Researcher: The target is a bacterial STAS domain-containing protein: MTLRIERISGKGKTRIRLSGEFRSEQVDQVKTEIECGGPRVALDLEEVDLVDVEGIHFLNACKAEGIPILHCSPYIREWMLREQGRPQARTNKRKKGQGSLGE

The starting antibody Fv is: VH: QVQLVQSGAEVKKPGASVKVSCKASGYWSLLWDIHWVRQAPGQGLEWMGYIKLYSGNAKYAQNFQDRVTMTRDTSISTAYMELSRLRSDDTAVYYCARAMYASSTSGFFAYWGQGTTVTVSS VL: DIVMSQSPSSLSASVGDRVTITCKSSQSLYNSNKNKNFLAWYQQKPGKSPKLLIYWASSLDSGVPDRFSGSGSGTDFTLTISSLQPEDFATYYCQQFYSGFTFGQGTKLEIK

Computed backbone of the complex, before any changes:
Amino acid sequence: MTLRIERISGKGKTRIRLSGEFRSEQVDQVKTEIECGGPRVALDLEEVDLVDVEGIHFLNACKAEGIPILHCSPYIREWMLREQGRPQARTNKRKKGQGSLGE
Amino acid sequence: QVQLVQSGAEVKKPGASVKVSCKASGYWSLLWDIHWVRQAPGQGLEWMGYIKLYSGNAKYAQNFQDRVTMTRDTSISTAYMELSRLRSDDTAVYYCARAMYASSTSGFFAYWGQGTTVTVSS
Amino acid sequence: DIVMSQSPSSLSASVGDRVTITCKSSQSLYNSNKNKNFLAWYQQKPGKSPKLLIYWASSLDSGVPDRFSGSGSGTDFTLTISSLQPEDFATYYCQQFYSGFTFGQGTKLEIK
Repeated sequence: MTLRIERISGKGKTRIRLSGEFRSEQVDQVKTEIECGGPRVALDLEEVDLVDVEGIHFLNACKAEGIPILHCSPYIREWMLREQGRPQARTNKRKKGQGSLGE
Repeated sequence: QVQLVQSGAEVKKPGASVKVSCKASGYWSLLWDIHWVRQAPGQGLEWMGYIKLYSGNAKYAQNFQDRVTMTRDTSISTAYMELSRLRSDDTAVYYCARAMYASSTSGFFAYWGQGTTVTVSS
Repeated sequence: DIVMSQSPSSLSASVGDRVTITCKSSQSLYNSNKNKNFLAWYQQKPGKSPKLLIYWASSLDSGVPDRFSGSGSGTDFTLTISSLQPEDFATYYCQQFYSGFTFGQGTKLEIK
């Protein structure tokens, strides 16, 4: 239930590293860090252990707004794709990380 | 560049419903939660709830939970607040606002819409 | 729920006066992890939406004149206007953001 947030800034860029569990309860805190990070912010998911469906929706909103999502695990990437409102591929609806890629 | 623009004034009879819109524009507006705060004539500010634009998840203040519905349309970055079974004491200005979060459960309101006057009279 | 109480409910003052408005909470608004008091102040003129003045009890929002200041800690907070200007006649609200979103009942500042 714990999320750690690390801000890594340099040369007008900010990287927000998330570590641990990224759940609905932490979205508002991450949102604040993104807003404080300026126009050149990216999210780094390398150390994210757990995400819930609201976290996935938030990540998709970040992507839609042009915020890079770095080191996205295949599982998280596949889940993000399924939640983007695309037509459902029912015959190949498999959760596992097939088709999911990092960043 | 953050802007919240609300729909126009409404006059309703008791028992009707009203639906107020709030269009969010500005940097990363899909990430915002849109809060609703109302103010009866000559009275203070009363928080009603919020909706998260990116997910549609909403949370309502206890006093409004059985009469309020909040929805959104992400294609136009717009939130809606519908209040049903209107009473004369629902006459108020209804504001949408965006919070700056200090914690996962609370924040302060840096940005406000212009307000929508709703008058409920027989 | 955290209850917020403001005093006075209204006051009259002249341009140039120093004005003090107080806000009390039913429990402490101090967050030790952040070393901050979770209290904001708003100004509202008739027919207009509220405007944020101060957050974290004492931090001025961008563009707010420095004649406005906030102070206090724990349960007792003060908004001070050091030299009133004509545009400062308004209603002022405190708001706690320690747990949820609760406003004080307001203080109406009128021209004498």

Modeller: All structures and changes in binding here are computed, and none is confirmed by measurement.

Researcher: With each chain numbered sequentially, what does heavy W28R do?

Modeller: It is predicted to boost binding greatly, and this design becomes the template for further edits. In CDR-H1, tryptophan lies against target I34, V41, E65 and I67. In a shifted pose, arginine keeps all but V41 and hydrogen-bonds to the backbone of target I34 and G38. Heavy S29 gains a backbone hydrogen bond to target E65, while heavy Y101 leaves target D28. Arginine probably fits because its long stem packs while its tip reaches backbone carbonyls.

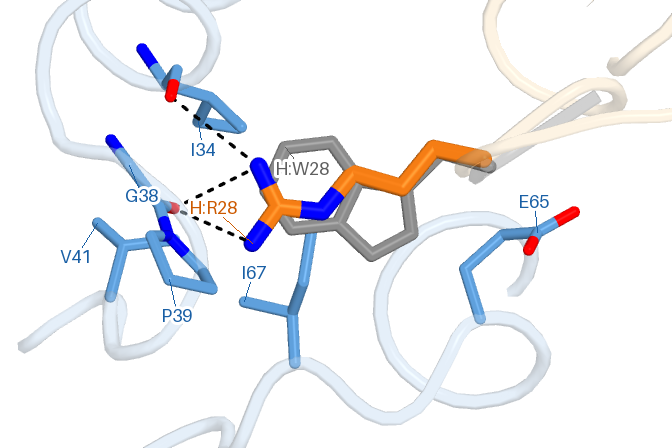
Heavy W28R, old side chain gray and new orange, with target I34, G38, E65 and I67 in blue. The close-ups each come from a single predicted structure, whose polar contacts are dashed; only those that persist from model to model count as bonds in the text.

Researcher: What about heavy R28T?

Modeller: Predicted binding is sharply reduced. The design has no reliable pose, but threonine is presumably too short to replace arginine's packing and hydrogen bonds.

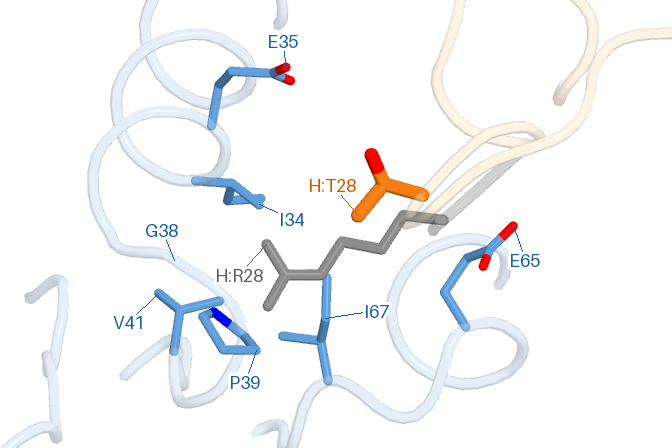
Heavy R28T with target I34, G38, E65 and I67.

Researcher: And heavy S29T/D33N?

Modeller: Predicted binding is essentially unchanged, so the template stays. Heavy 29 loses its bond to target E65, and heavy 33 trades a salt bridge with target K31 for a hydrogen bond. The pose shifts, and heavy R28 loses its bond to target I34. Removing a negative charge near target D28 may offset these losses.

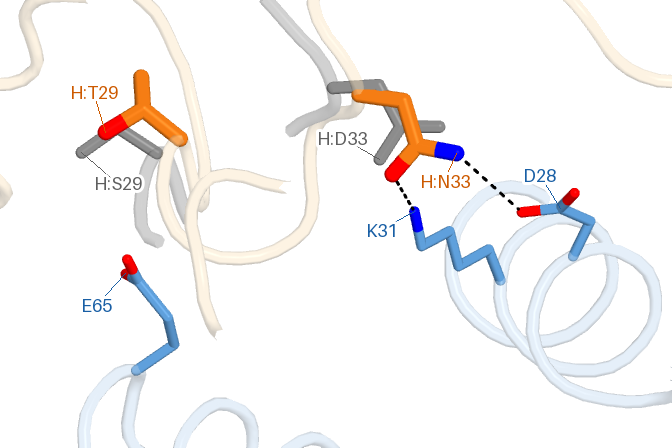
Heavy S29T/D33N with target D28, K31 and E65.

Researcher: How does heavy L31W/Y54F fare?

Modeller: It comes out far behind in the prediction, with no dependable pose. In the template, heavy L31 nestles against target F58, A61 and C62, while heavy Y54 in CDR-H2 packs alongside and hydrogen-bonds to target E54. Tryptophan may be too bulky, and phenylalanine lacks the hydroxyl, but their effects cannot be separated.

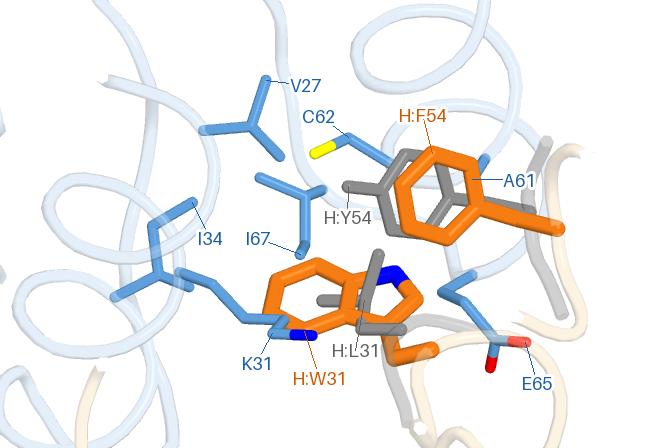
Heavy L31W/Y54F with target V27, K31, A61 and C62.

Researcher: What does heavy R98H/S103Y do in CDR-H3?

Modeller: It comes out about level in the prediction, and neither edit is kept. Histidine gives up arginine's salt bridge with target E35. At heavy 103, serine only brushes target D28, and tyrosine only brushes target T32 and C36. Either the salt bridge is worth little, as is common near solvent, or the tyrosine makes up for it.

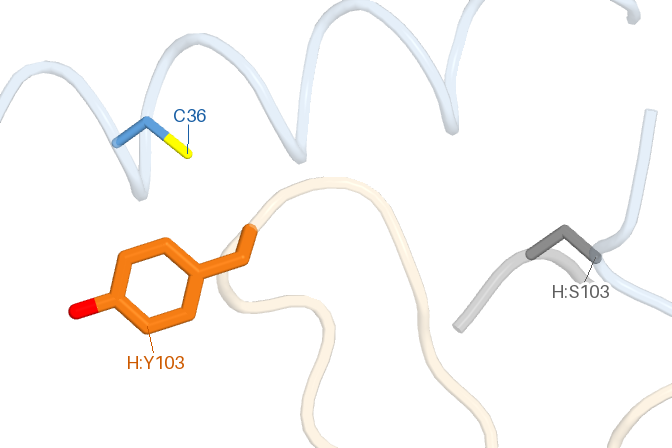
Heavy S103Y with target C36.

Researcher: What happens with heavy L30V?

Modeller: It is predicted to destabilize the complex greatly. Valine keeps leucine's packing and backbone hydrogen bond with target E65. Heavy S29 loses its own bond to that residue, but S29T/D33N tolerates the same loss, so the contacts do not explain this drop.

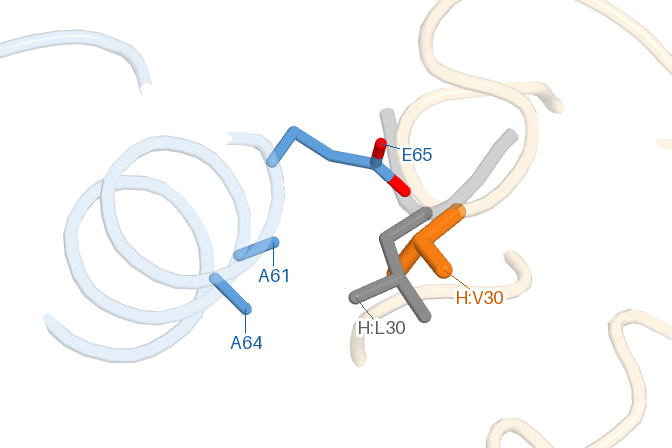
Heavy L30V with target A61, A64 and E65.

Researcher: How about heavy S55H?

Modeller: Predicted binding is about the same, so serine stays. In CDR-H2, serine rests on target H57. Histidine hydrogen-bonds to that residue and extends the packing to target V53 and E54, but the pose moves and heavy N57 loses its hydrogen bond to target E54. The gains and the loss may cancel.

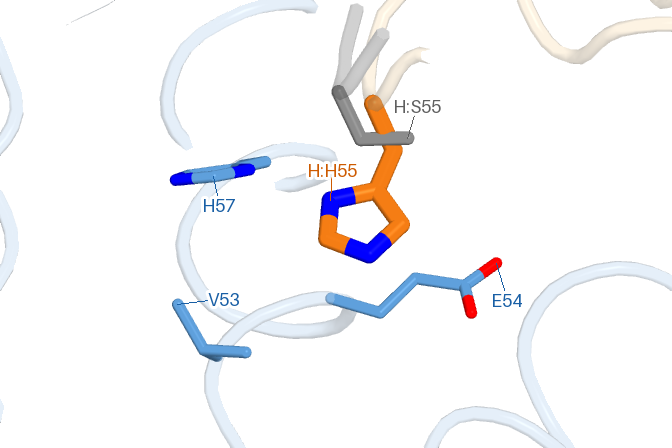
Heavy S55H with target V53, E54 and H57.

Researcher: And heavy L31H/S55N?

Modeller: The pair is predicted to diminish binding severely. The pose is too uncertain to show what replaces the contacts of leucine with target F58, A61 and C62, or of serine with target H57. A polar histidine may suit leucine's largely nonpolar patch poorly, though asparagine could also contribute.

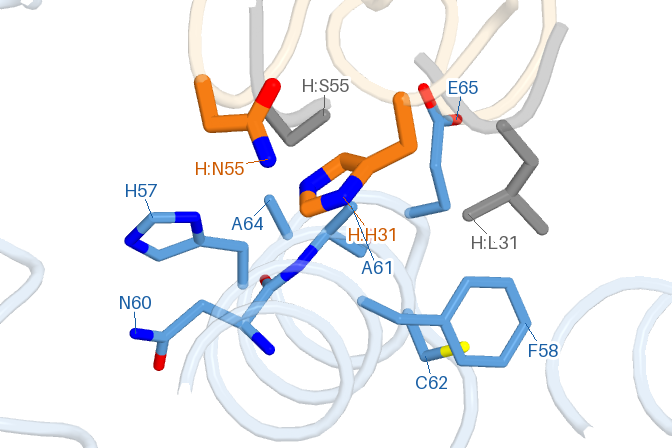
Heavy L31H/S55N with target H57, F58, A61 and C62.

Researcher: Where does heavy R28F/S29H land?

Modeller: Far behind the template in the prediction. Phenylalanine covers target I34, P39, V41, E65 and I67 but cannot make arginine's hydrogen bonds, and histidine loses serine's backbone bond to target E65. The altered pose adds packing from heavy L31, Y54 and M100, which apparently fails to make up for the lost polar contacts.

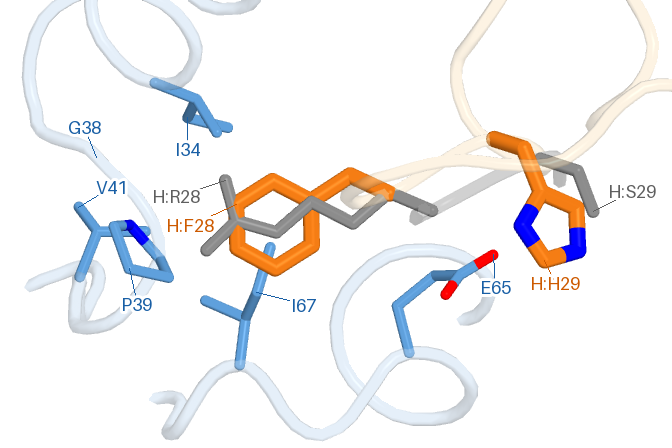
Heavy R28F/S29H with target I34, P39, V41, E65 and I67.

Researcher: What is the effect of heavy R28K/S55D?

Modeller: Predicted binding is greatly reduced, and no trustworthy pose emerges. Lysine keeps the positive charge but lacks the forked tip with which arginine can bridge target I34 and G38. Aspartate, replacing the serine beside target H57, may be repelled by target E54. Either edit could be responsible.

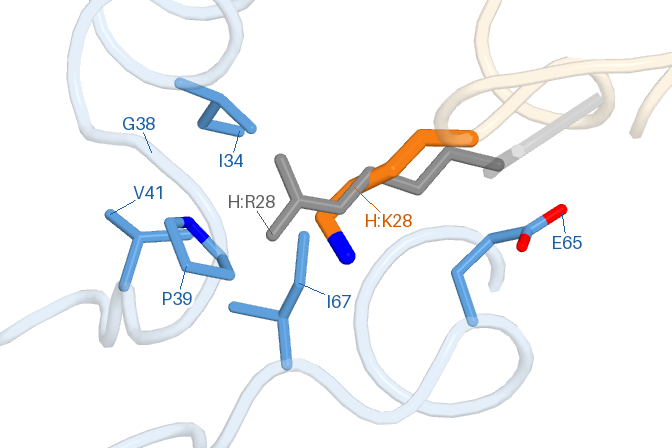
Heavy R28K with target I34, G38, E65 and I67.

Researcher: What about heavy R28L/S104R?

Modeller: This design is predicted to destabilize the complex strongly, and its placement on the target is uncertain. Leucine's side chain cannot hydrogen-bond as heavy R28 does. In CDR-H3, a bulky arginine may disturb the backbone hydrogen bond that heavy S104 makes to target D28. The share of each edit is unknown.

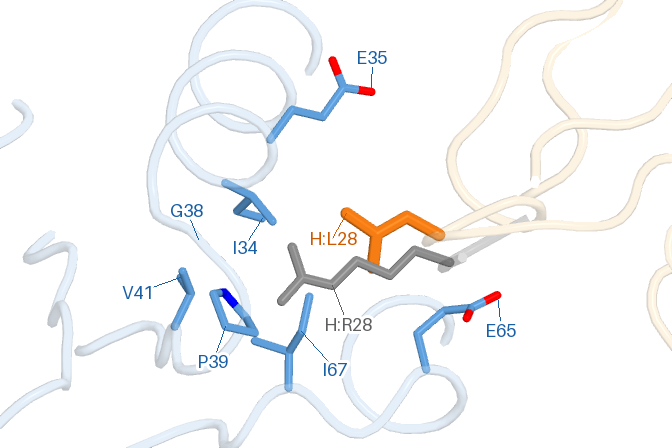
Heavy R28L with target I34, G38, E65 and I67.

Researcher: And heavy R28F/S55L?

Modeller: It is predicted to diminish binding. Phenylalanine again swaps arginine's hydrogen bonds for wider packing, while leucine touches target E54 as well as H57. As the pose shifts, heavy L31 reaches target I34 and heavy N57 reaches target R90, but heavy S29 and N57 lose their bonds to target E65 and E54, respectively. Extra packing again seems a poor trade for those hydrogen bonds.

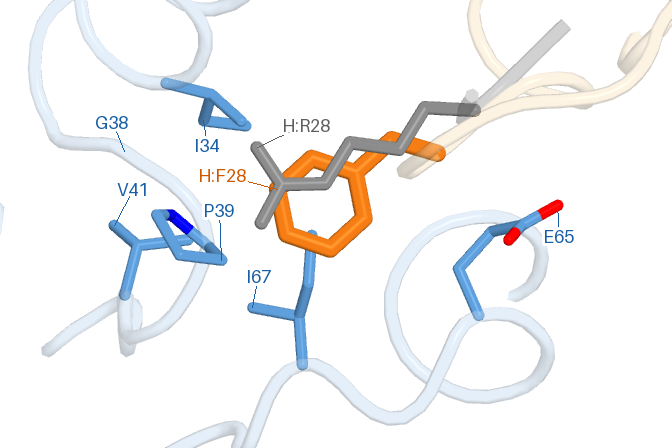
Heavy R28F with target I34, P39, V41, E65 and I67.

Researcher: How does heavy Y27E/Y101T fare?

Modeller: It comes out ahead in the prediction, and both edits join W28R in the template. At heavy 27, tyrosine lies against target P39, which glutamate only grazes. At heavy 101, tyrosine has no lasting contact and threonine just reaches target E35. Heavy A102 gains a backbone hydrogen bond to target E35, and heavy Y54 exchanges packing against target A61 for K31. A smaller residue may let CDR-H3 settle against the helix, but neither edit is tested alone.

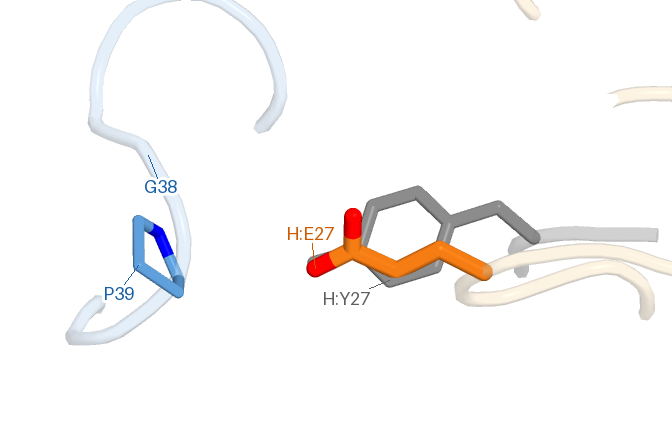
Heavy Y27E with target G38 and P39.

Researcher: What happens with heavy S103T/S104G?

Modeller: Predicted binding is reduced, so both serines stay. In the template, heavy S103 sits against target D28 and heavy S104 skims it. In the shifted pose, threonine only skims target T32 and glycine makes no consistent contact. Losing the hold on target D28 may be the cost, and glycine may also loosen the loop.

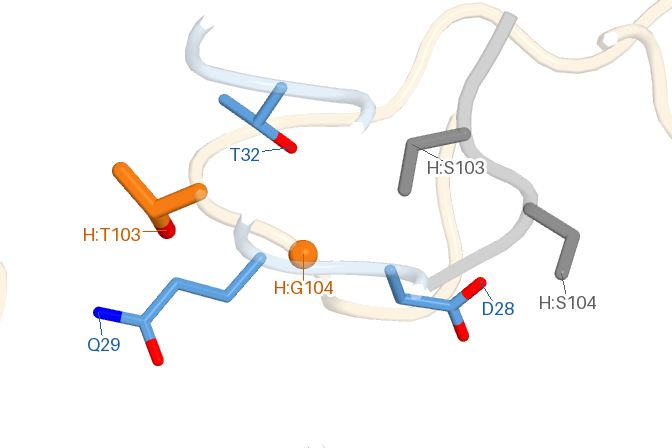
Heavy S103T/S104G with target D28, Q29 and T32.

Researcher: How about heavy S29V/A102Y?

Modeller: Predicted binding is improved, and the template takes both edits. Heavy S29 has only a faint contact with target E65 by this point, whereas valine makes a backbone hydrogen bond to it. Tyrosine keeps alanine's backbone bond to target E35, adds one to target K31 and packs against both. Heavy L30 gains target A61, while heavy S55 leaves target H57. The ring plausibly suits the long stems of lysine and glutamate, though the gain belongs to the pair.

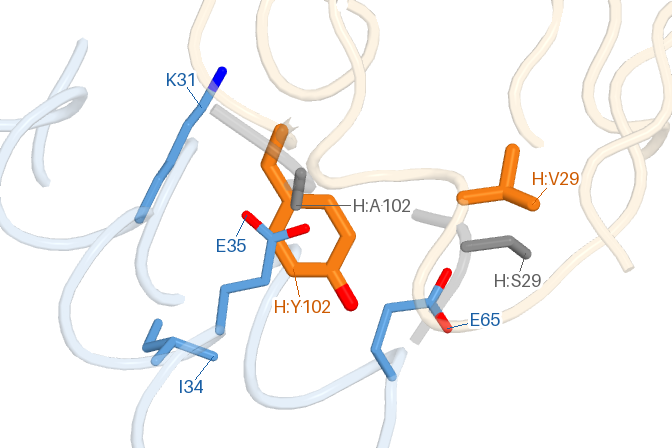
Heavy S29V/A102Y with target K31, I34, E35 and E65.

Researcher: And heavy M100L/light F101Y?

Modeller: Predicted binding is effectively unchanged, and the template stays. Methionine and leucine at heavy 100 both merely graze target E35, and neither ring at light 101 in CDR-L3 engages the target steadily. These conservative edits probably lie too far toward the edge to matter.

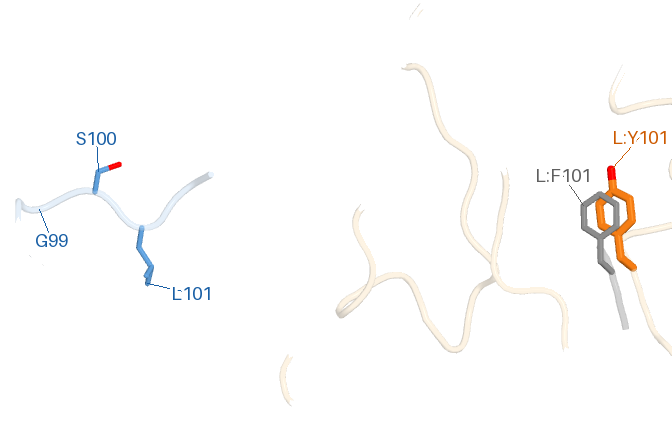
Light F101Y with target G99, S100 and L101.

Researcher: Which design ranks best overall?

Modeller: Heavy Y27E/W28R/S29V/Y101T/A102Y, which comes out far ahead of the start in the prediction and has a confidently modelled interface. Its sequence is: VH: QVQLVQSGAEVKKPGASVKVSCKASGERVLLWDIHWVRQAPGQGLEWMGYIKLYSGNAKYAQNFQDRVTMTRDTSISTAYMELSRLRSDDTAVYYCARAMTYSSTSGFFAYWGQGTTVTVSS VL: DIVMSQSPSSLSASVGDRVTITCKSSQSLYNSNKNKNFLAWYQQKPGKSPKLLIYWASSLDSGVPDRFSGSGSGTDFTLTISSLQPEDFATYYCQQFYSGFTFGQGTKLEIK

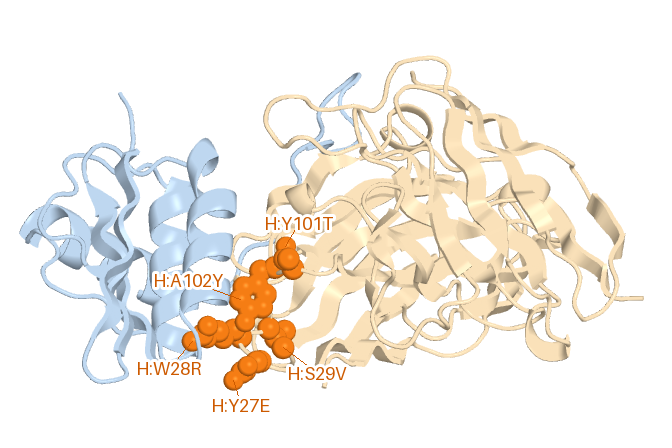
The final complex, target pale blue and binder pale orange, with side chains that differ from the start as orange spheres.

Researcher: What does this target want from a binder?

Modeller: The predictions favor a heavy-chain interface across the target's helices. The clearest preferences are arginine at heavy 28, packing against target I34, E65 and I67 while bonding to the loop backbone at G38 and P39, and leucine over valine at heavy 30. Heavy L31 and Y54 cover the patch around target F58, with the tyrosine also bonding to target E54. In CDR-H3, heavy Y102 lies against target K31 and E35, and heavy S103 against target D28. Heavy Y102 is favored together with V29, and heavy E27 together with T101.

The predictions argue against short or purely hydrophobic side chains at heavy 28. Less certainly, since the edits come in pairs, they disfavor lysine there, bulky or polar rings at heavy 31, and replacing both serines at heavy 103 and 104. Extra contacts alone, as with histidine at heavy 55, need not improve predicted binding.